Mutating a minibinder against FliW

The target is the flagellar assembly factor FliW from Cohnella, with this sequence: MIVQTANFGDIEVDENNLYLFEGGLPGFEESQRFILVNVEGNPSFNYLQSADQPDLVFVLADPFAFFSDYEFDLSDAMMRELALDGQNDVSVRVILNARQGLREATANLTAPLVFNTKKQLGKQIILGQSSYSTRHRLFPAAAGAAKGE

The 74-residue minibinder starts as: MKSLYDIIVEKKEDIVIDAEENDDDIEYIEEAEKKVEELVKKAKKELPDEEDKKYALLFAALVMLLLEGLKMNN

The two are predicted to dock like this:
């Protein structure tokens, strides 16, 4: 299928990468169809492009690549909303914010995106009892004297 | 002393900034990709700590994702 995008022009995408976010994302409830845009050889990062709003795109990261202790449970209600009937076919990503530069990039670990890759459903889950940060640094600060800053 | 991240971030930030200013974005993007690959090779050879290697490779992957996004626009 062809998807119009503001940042990438018209792109041809595999329909198996199209995900339905019923009710959208918080703050973007009108965008319900998203394309998970992958780059060959880059399993750690990808784009999430709205098929409904060409100018809406997110950069996603694999949180387990950056934070090895990251974990959370899916409630029975969340499993039902995502039509998950097992633990296979689940993918997890987090949204990045790089407005202050790439070395200052942060991830929102309190609100992971959970994908059912079999049913092609997605949802942003809010971790209500988590001690995780909404602005977790992807890359640790320089070691030592906080190096002049 | 500079950490690995300071070294790679400085080079990657220069690459990203310069890409914005280039009149021929495709040629500049290809140059930036080459610099990133050289930094990855250097990091693999010179960094003794596996965790530092991990973050250097992840930073390079993030930069390469963004450069690929710019290429798709052309």
């Amino acid at each position: 299928m062809i998807v119009q995008t503001a940042n990438f022009g018209d792109i041809e995408v595999d329909e198996n990468n199209l995900y339905l976010f019923e009710g959208g994302l918080p703050g973007f409830e009108e965008s319900q169809r998203f394309i998970l845009v992958n780059v060959e050889g880059n399993p750690s990062f990808n784009y999430l492009q709205s098929a409904d709003q060409p100018d809406l795109v997110f950069v996603l990261a694999d949180p387990f690549a950056f934070f090895s202790d990251y974990e959370f449970d899916l409630s029975d209600a969340m499993m039902r909303e995502l039509a998950l009937d097992g633990q296979n076919d689940v993918s997890v990503r987090v949204i990045l914010n790089a407005r202050q530069g790439l070395r200052e990039a942060t991830a929102n670990l309190t609100a992971p995106l959970v994908f059912n890759t079999k049913k092609q459903l997605g949802k942003q889950i809010i971790l209500g009892q988590s001690s995780y940060s909404t602005r977790h640094r992807l890359f640790p600060a320089a070691a030592g004297a906080a190096k002049g800053e | 002393m500079k950490s690995l991240y300071d070294i790679i971030v400085e080079k990657k930030e220069d690459i990203v900034i310069d890409a914005e200013e280039n009149d021929d974005d495709i040629e500049y993007i290809e140059e930036a990709e080459k610099k990133v690959e050289e930094l990855v090779k250097k990091a693999k050879k010179e960094l003794p700590d596996e965790e530092d290697k991990k973050y250097a490779l992840l930073f390079a992957a993030l930069v390469m994702l963004l450069l690929e996004g710019l290429k798709m626009n052309n």

All structures and binding effects here are model predictions, so experiments might tell a different story.

We begin with the binder mutations Y55F and N73Q, which give a large predicted loss. In the parent sequence, both residues sit on helix 3: Y55 hydrogen-bonds to the backbone of target F66 and rests against target P140, while N73 meets target N7. Phenylalanine lacks tyrosine's hydroxyl, and glutamine is a carbon longer than asparagine. The missing hydroxyl is a plausible cause, but the mutant cannot be placed reliably on FliW, and we keep the parent.

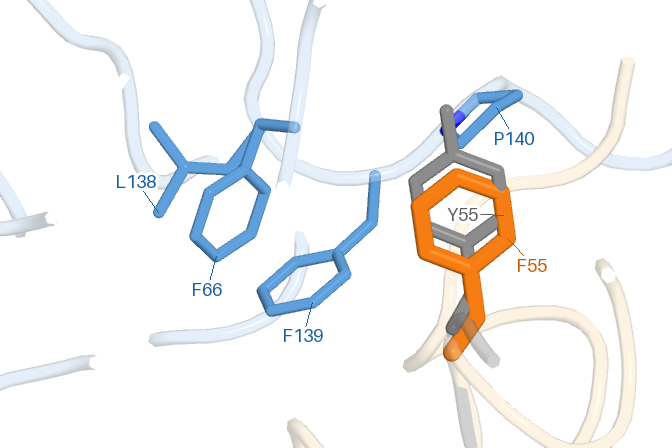
Y55F overlaid on the parent's pose near target F66, L138, F139 and P140, with the old side chain gray, the new one orange and target residues blue. Dashes in these pictures mark polar contacts in a single prediction; the text counts only contacts that most of the models share.

Next come M1N, D23K and L65F, and this mutant ranks higher. On helix 3, F65 lies against target V39, F45, N46 and Y47, as the leucine did, although a backbone hydrogen bond to Y47 disappears. A broad ring may cover this largely hydrophobic patch more fully. In the loops, N1 only grazes the target's tail and K23 makes no lasting contact. Elsewhere, binder D6 reaches target A142 and binder E13 hydrogen-bonds to the backbone of target L102, while binder N73 loosens from target N7. The credit is shared, and all three mutations enter the parent sequence.

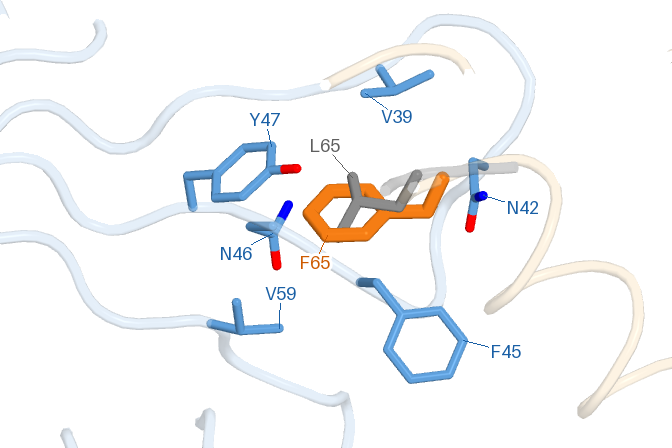
L65F among target V39, N42, F45, N46, Y47 and V59.

V9L with L58F is predicted to impair binding severely. In the parent, V9 on helix 1 leans on target R103, and L58 on helix 3 fits against target A65 and F66. Both replacements are hydrophobic but larger, so crowding is a reasonable guess. With no trustworthy model of the complex, we cannot say where, and neither is kept.

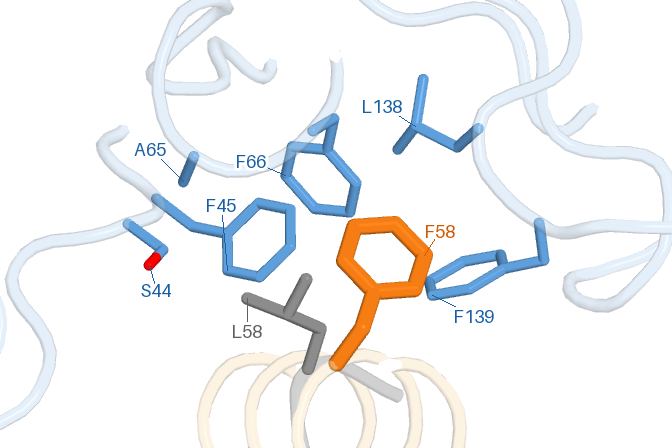
L58F overlaid on the parent's pose near target F45, A65, F66 and F139.

Combining Y55F, F59L and F65L also ranks far lower, with no dependable binding mode. The parent's F59 sits against target L102, R103 and F139, so this mutant gives up a ring there, another at binder position 65, and the hydroxyl of Y55. Leucine at 65 did support an interface in the starting design, which suggests that the other mutations contribute. The parent stands.

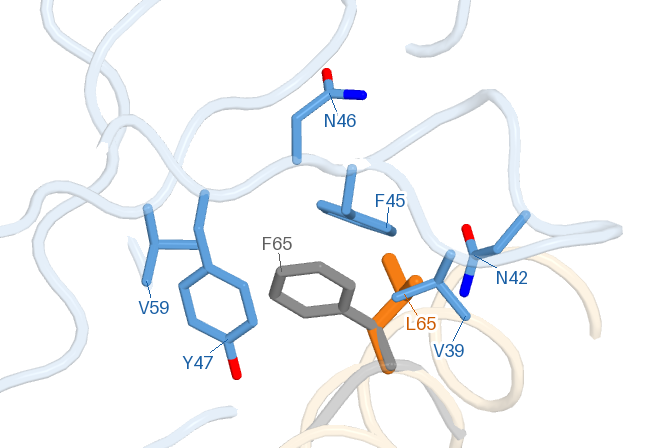
F65L overlaid on the parent's pose near target V39, F45, N46 and Y47.

On its own, N73A is a predicted gain. Near the end of helix 3, alanine brushes target N7 and F8 just as lightly as asparagine did, while binder Y55 picks up contact with target F66. The local contacts do not explain the result, though alanine's greater preference for helices might. We carry A73 forward.

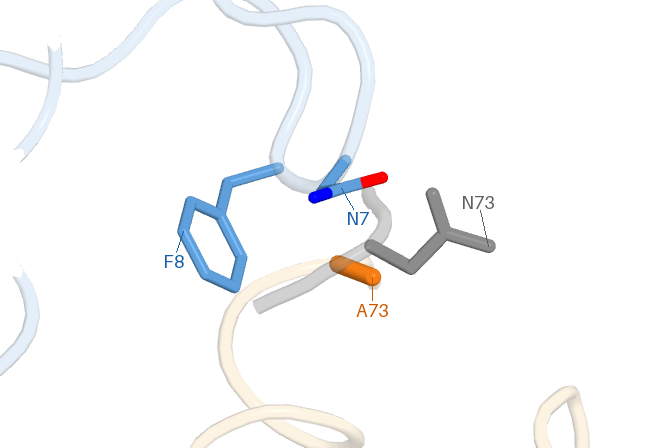
N73A beside target N7 and F8.

The mutant with L58Y, F65V and L66M is predicted to destabilize the complex greatly. Tyrosine puts a bulky ring where leucine met target A65 and F66. Valine is much smaller than the ring covering target V39, F45 and Y47, and is less suited to a helix. Flexible methionine replaces a leucine that touched target L102. Any of these could disturb the fit, but the mutant's position is too uncertain to tell, and we discard it.

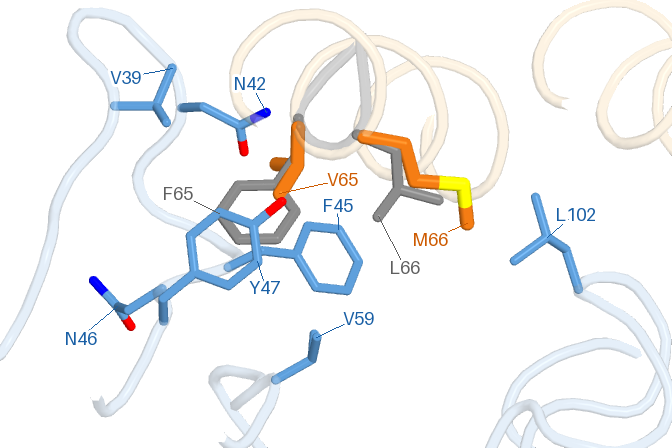
F65V and L66M overlaid on the parent's pose near target V39, F45, Y47 and L102.

With E13I and F59Y, the design ranks worse. On helix 1, E13 had contacted target L102 and R103 and hydrogen-bonded to the L102 backbone, whereas isoleucine merely skims R103. Y59 keeps the phenylalanine's partners and adds a hydrogen bond to the R103 backbone. Meanwhile, binder D6 leaves target A142, and binder K54 loses its hydrogen bond to the backbone of target F66. The new bond apparently cannot offset the losses, so the parent is unchanged.

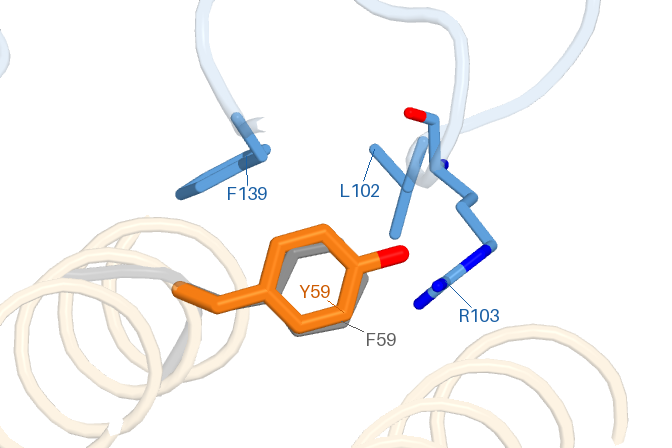
F59Y next to target L102, R103 and F139.

A large predicted loss follows from F59I and L66H, and no convincing complex emerges. Both parent residues touch target L102. Isoleucine offers less surface than the ring at 59, and histidine brings polar atoms to a hydrophobic contact, so the pair probably spoils the packing around that leucine. We keep neither.

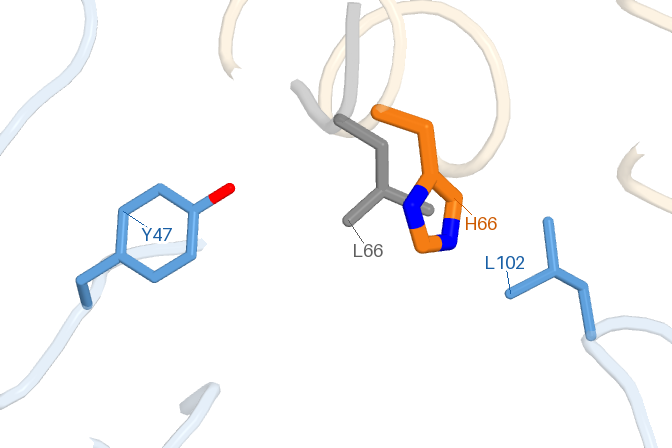
L66H overlaid on the parent's pose near target Y47 and L102.

Y55T, F59K and F65L together rank much lower. All three aromatic residues on the binding face of helix 3 are gone. Threonine is probably too short to span target F66, F139 and P140 as tyrosine did, lysine brings a positive charge near target R103, and leucine shrinks the side chain facing target F45 and Y47. These remain inferences, since the mutant has no well-defined placement, and it is dropped.

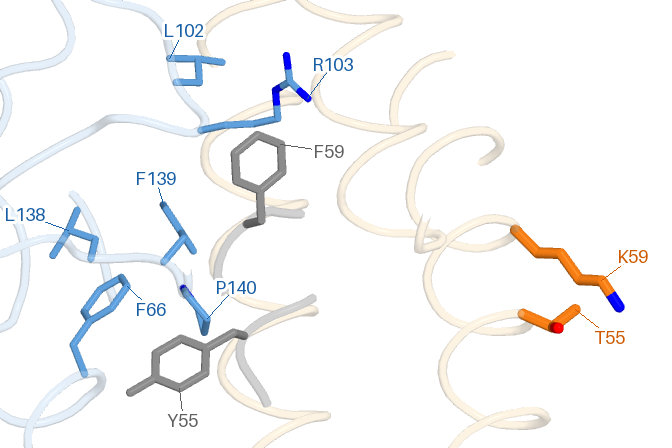
F59K and Y55T overlaid on the parent's pose near target F66, L102, R103, F139 and P140.

For L58A and F59R, the prediction is again a heavy loss, without a reliable bound structure. Alanine would leave a gap beside target A65 and F66. Arginine would put a charge against hydrophobic target L102 and F139, close to the like charge of R103. The parent sequence stays.

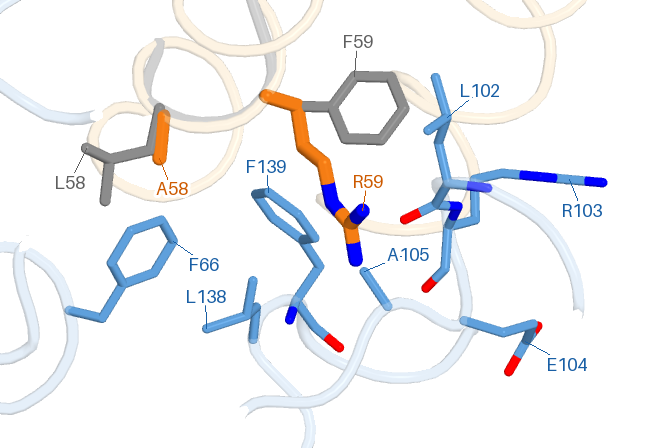
F59R and L58A overlaid on the parent's pose near target F66, L102, R103 and F139.

D52A and A60G are predicted to improve binding. Both lie on helix 3, and neither position has a consistent contact with FliW before or after. The one new contact is between binder K54 and target F66. A small adjustment of the helix is conceivable, but the contacts offer no clear explanation, and glycine usually weakens helices. Both mutations join the parent.

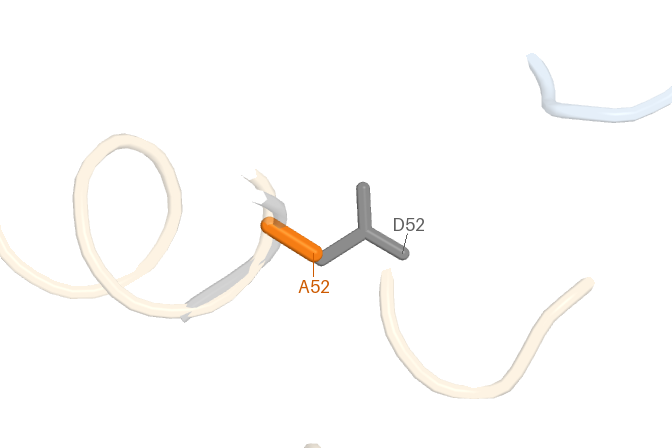
D52A, with no target residue close enough to draw.

Two conservative mutations on helix 1, D6E and I15V, rank far worse. In this parent, D6 forms a salt bridge with target R103, and I15 makes no regular contact with the target. Glutamate keeps the charge but extends its reach, while valine removes a carbon that may support the binder's own fold. The mutant cannot be positioned with confidence, so the cause is unresolved and we set it aside.

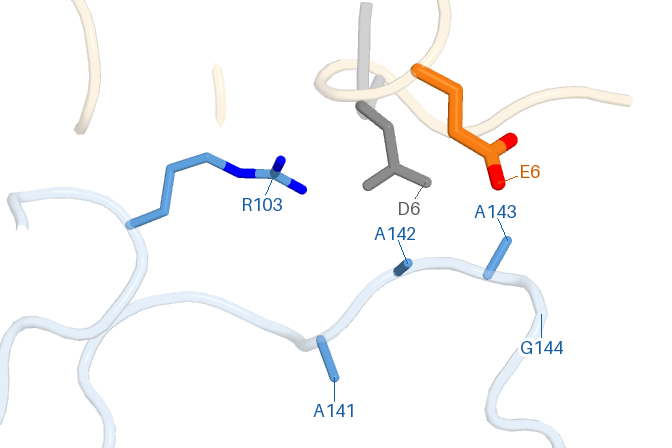
D6E overlaid on the parent's pose near target R103 and A141 through G144.

Now D6E appears with V16L and M64L, and the mutant is predicted to stabilize the complex. E6 rests against target A142, giving up the aspartate's salt bridge, but binder E10 and E13 both form salt bridges with target R103. L16 touches target L102 more lightly than valine did, L64 remains marginal at target N42, and binder F65 loses contact with target V59. The new charge pairing plausibly helps. Glutamate at 6 is evidently tolerated here, which casts suspicion on I15V, or its combination with D6E, in the previous mutant. All three mutations are carried forward.

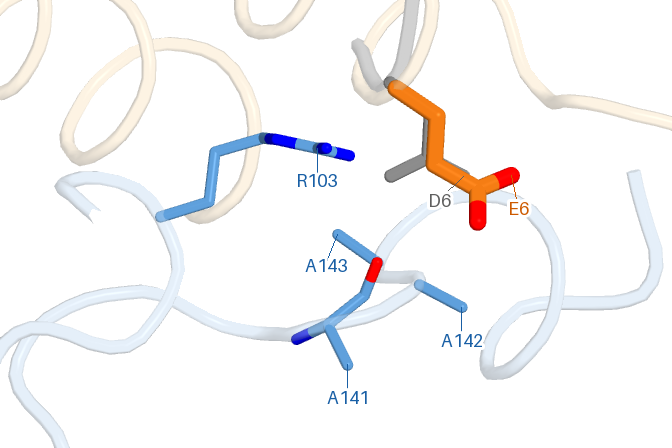
D6E near target R103, A141, A142 and A143.

K12Q and L47I bring a predicted gain. Position 12 on helix 1 loses a positive charge, and position 47 in a loop swaps one hydrophobic shape for another. Neither engages FliW consistently in either form, so the contacts leave this result unexplained. The pair becomes part of the parent sequence.

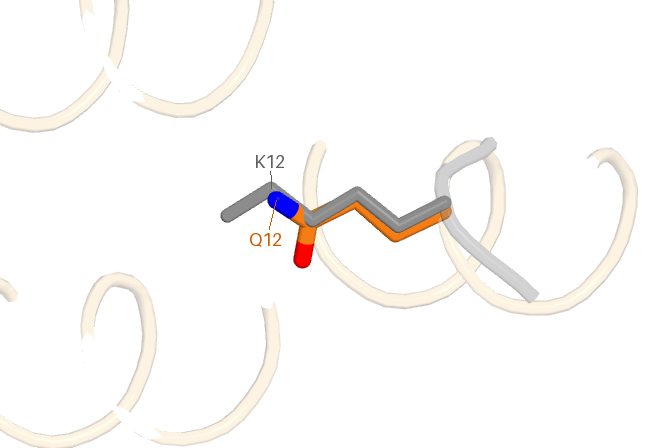
K12Q, with no target residue near enough to show.

The mutant carrying D49N, Y55F and F65Y ranks far lower, even though it gains hydrogen bonds. N49, in a loop, bonds to the backbone of target K147 and touches G148 and E149, and binder A52 also reaches that tail. Y65 bonds to the backbones of target V37 and Y47. However, F55 loses the hydrogen bond to target F66 and the contact with target F139, and binder K54 loses its bond to F66 too. Every mutant with Y55F has fared badly, which suggests that the hydroxyl is an anchor, although it is never changed alone. Burying a hydroxyl at 65 may also carry a cost. We keep the parent.

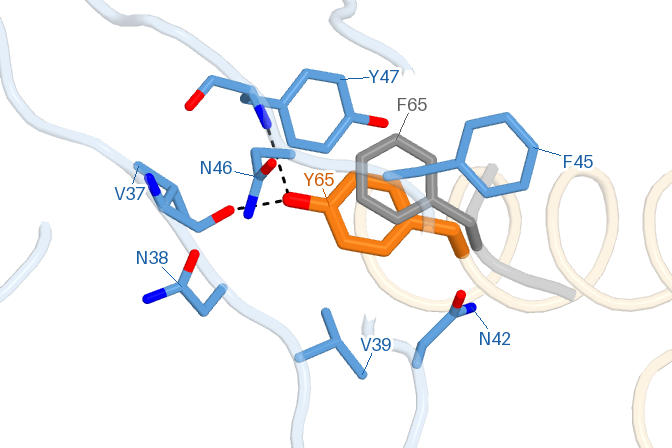
F65Y among target V37, V39, N42, F45, N46 and Y47.

A61Y, V63W and F65W are predicted to impair binding sharply, leaving no credible arrangement of the two proteins. The parent's small A61 lies against target F45 and makes a backbone hydrogen bond with target N42, while V63 only grazes target L102. Large rings at both positions, plus tryptophan in the patch that F65 occupies, probably hold helix 3 away from the surface. None is retained.

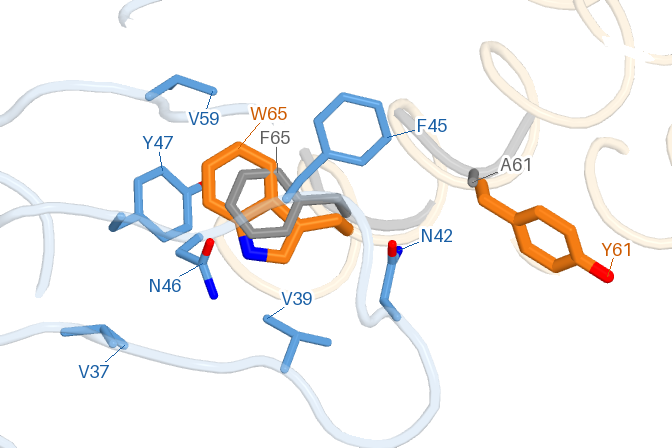
F65W and A61Y overlaid on the parent's pose near target V39, N42, F45 and Y47.

F59Y with A73W is a predicted loss. Y59 keeps its contacts with target L102, R103 and F139, this time without an added hydrogen bond. W73 makes fuller contact with target N7 and F8 than alanine did, but binder E13 loses its packing against target L102. Both mutants with F59Y rank lower, so its hydroxyl may disturb this corner, though the accompanying mutations could be responsible. The parent is retained.

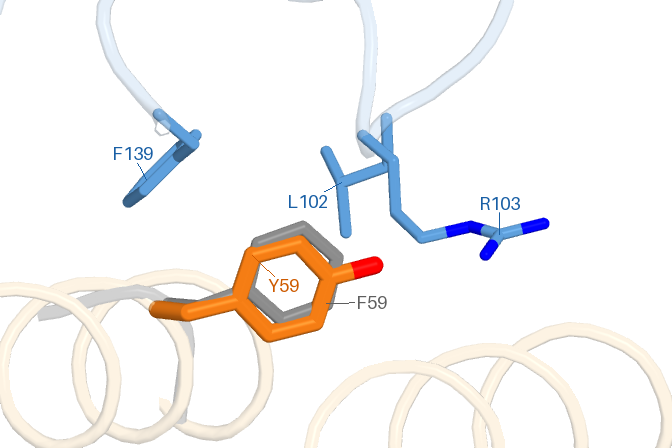
F59Y beside target L102, R103 and F139.

The best design overall is therefore the one that gained K12Q and L47I. It also carries M1N, D6E, V16L, D23K, D52A, A60G, M64L, L65F and N73A, and it ranks far above the starting design, with a confidently predicted interface.

Its sequence is: NKSLYEIIVEKQEDILIDAEENKDDIEYIEEAEKKVEELVKKAKKEIPDEEAKKYALLFGALVLFLLEGLKMAN

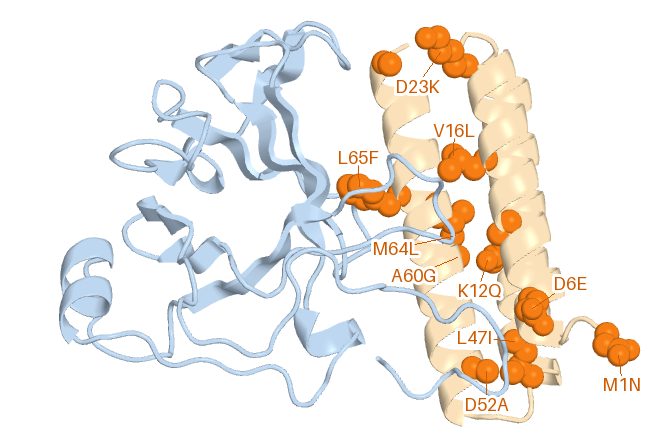
The whole final complex, with the target pale blue, the binder pale orange and side chains that differ from the start as orange spheres.

So what does FliW want from a binder? The predictions favor a closely fitted, mostly hydrophobic face on helix 3. They favor tyrosine at 55, hydrogen-bonded to the backbone of target F66, with K54 bonding there too. Leucine at 58 suits target A65 and F66, and phenylalanine at 59 suits target L102, R103 and F139. A small alanine at 61 and phenylalanine at 65 serve the patch around target F45. Leucines at 62 and 66, of which the first is never mutated, both meet target L102.

On helix 1, the predictions favor acidic side chains near target R103, supplied by E10 and E13, with V9 alongside and Y5 and E6 reaching target A142. At the far end of helix 3, alanine at 73 is enough.

They disfavor mutants that remove the hydroxyl at 55, put a positive charge or a smaller side chain at 59, resize 58, or crowd 61, 63 and 65 with large rings. Because those mutations always come in groups, these are patterns rather than isolated effects. Extra hydrogen bonds or contacts at the edges are not predicted to make up for a disturbed center.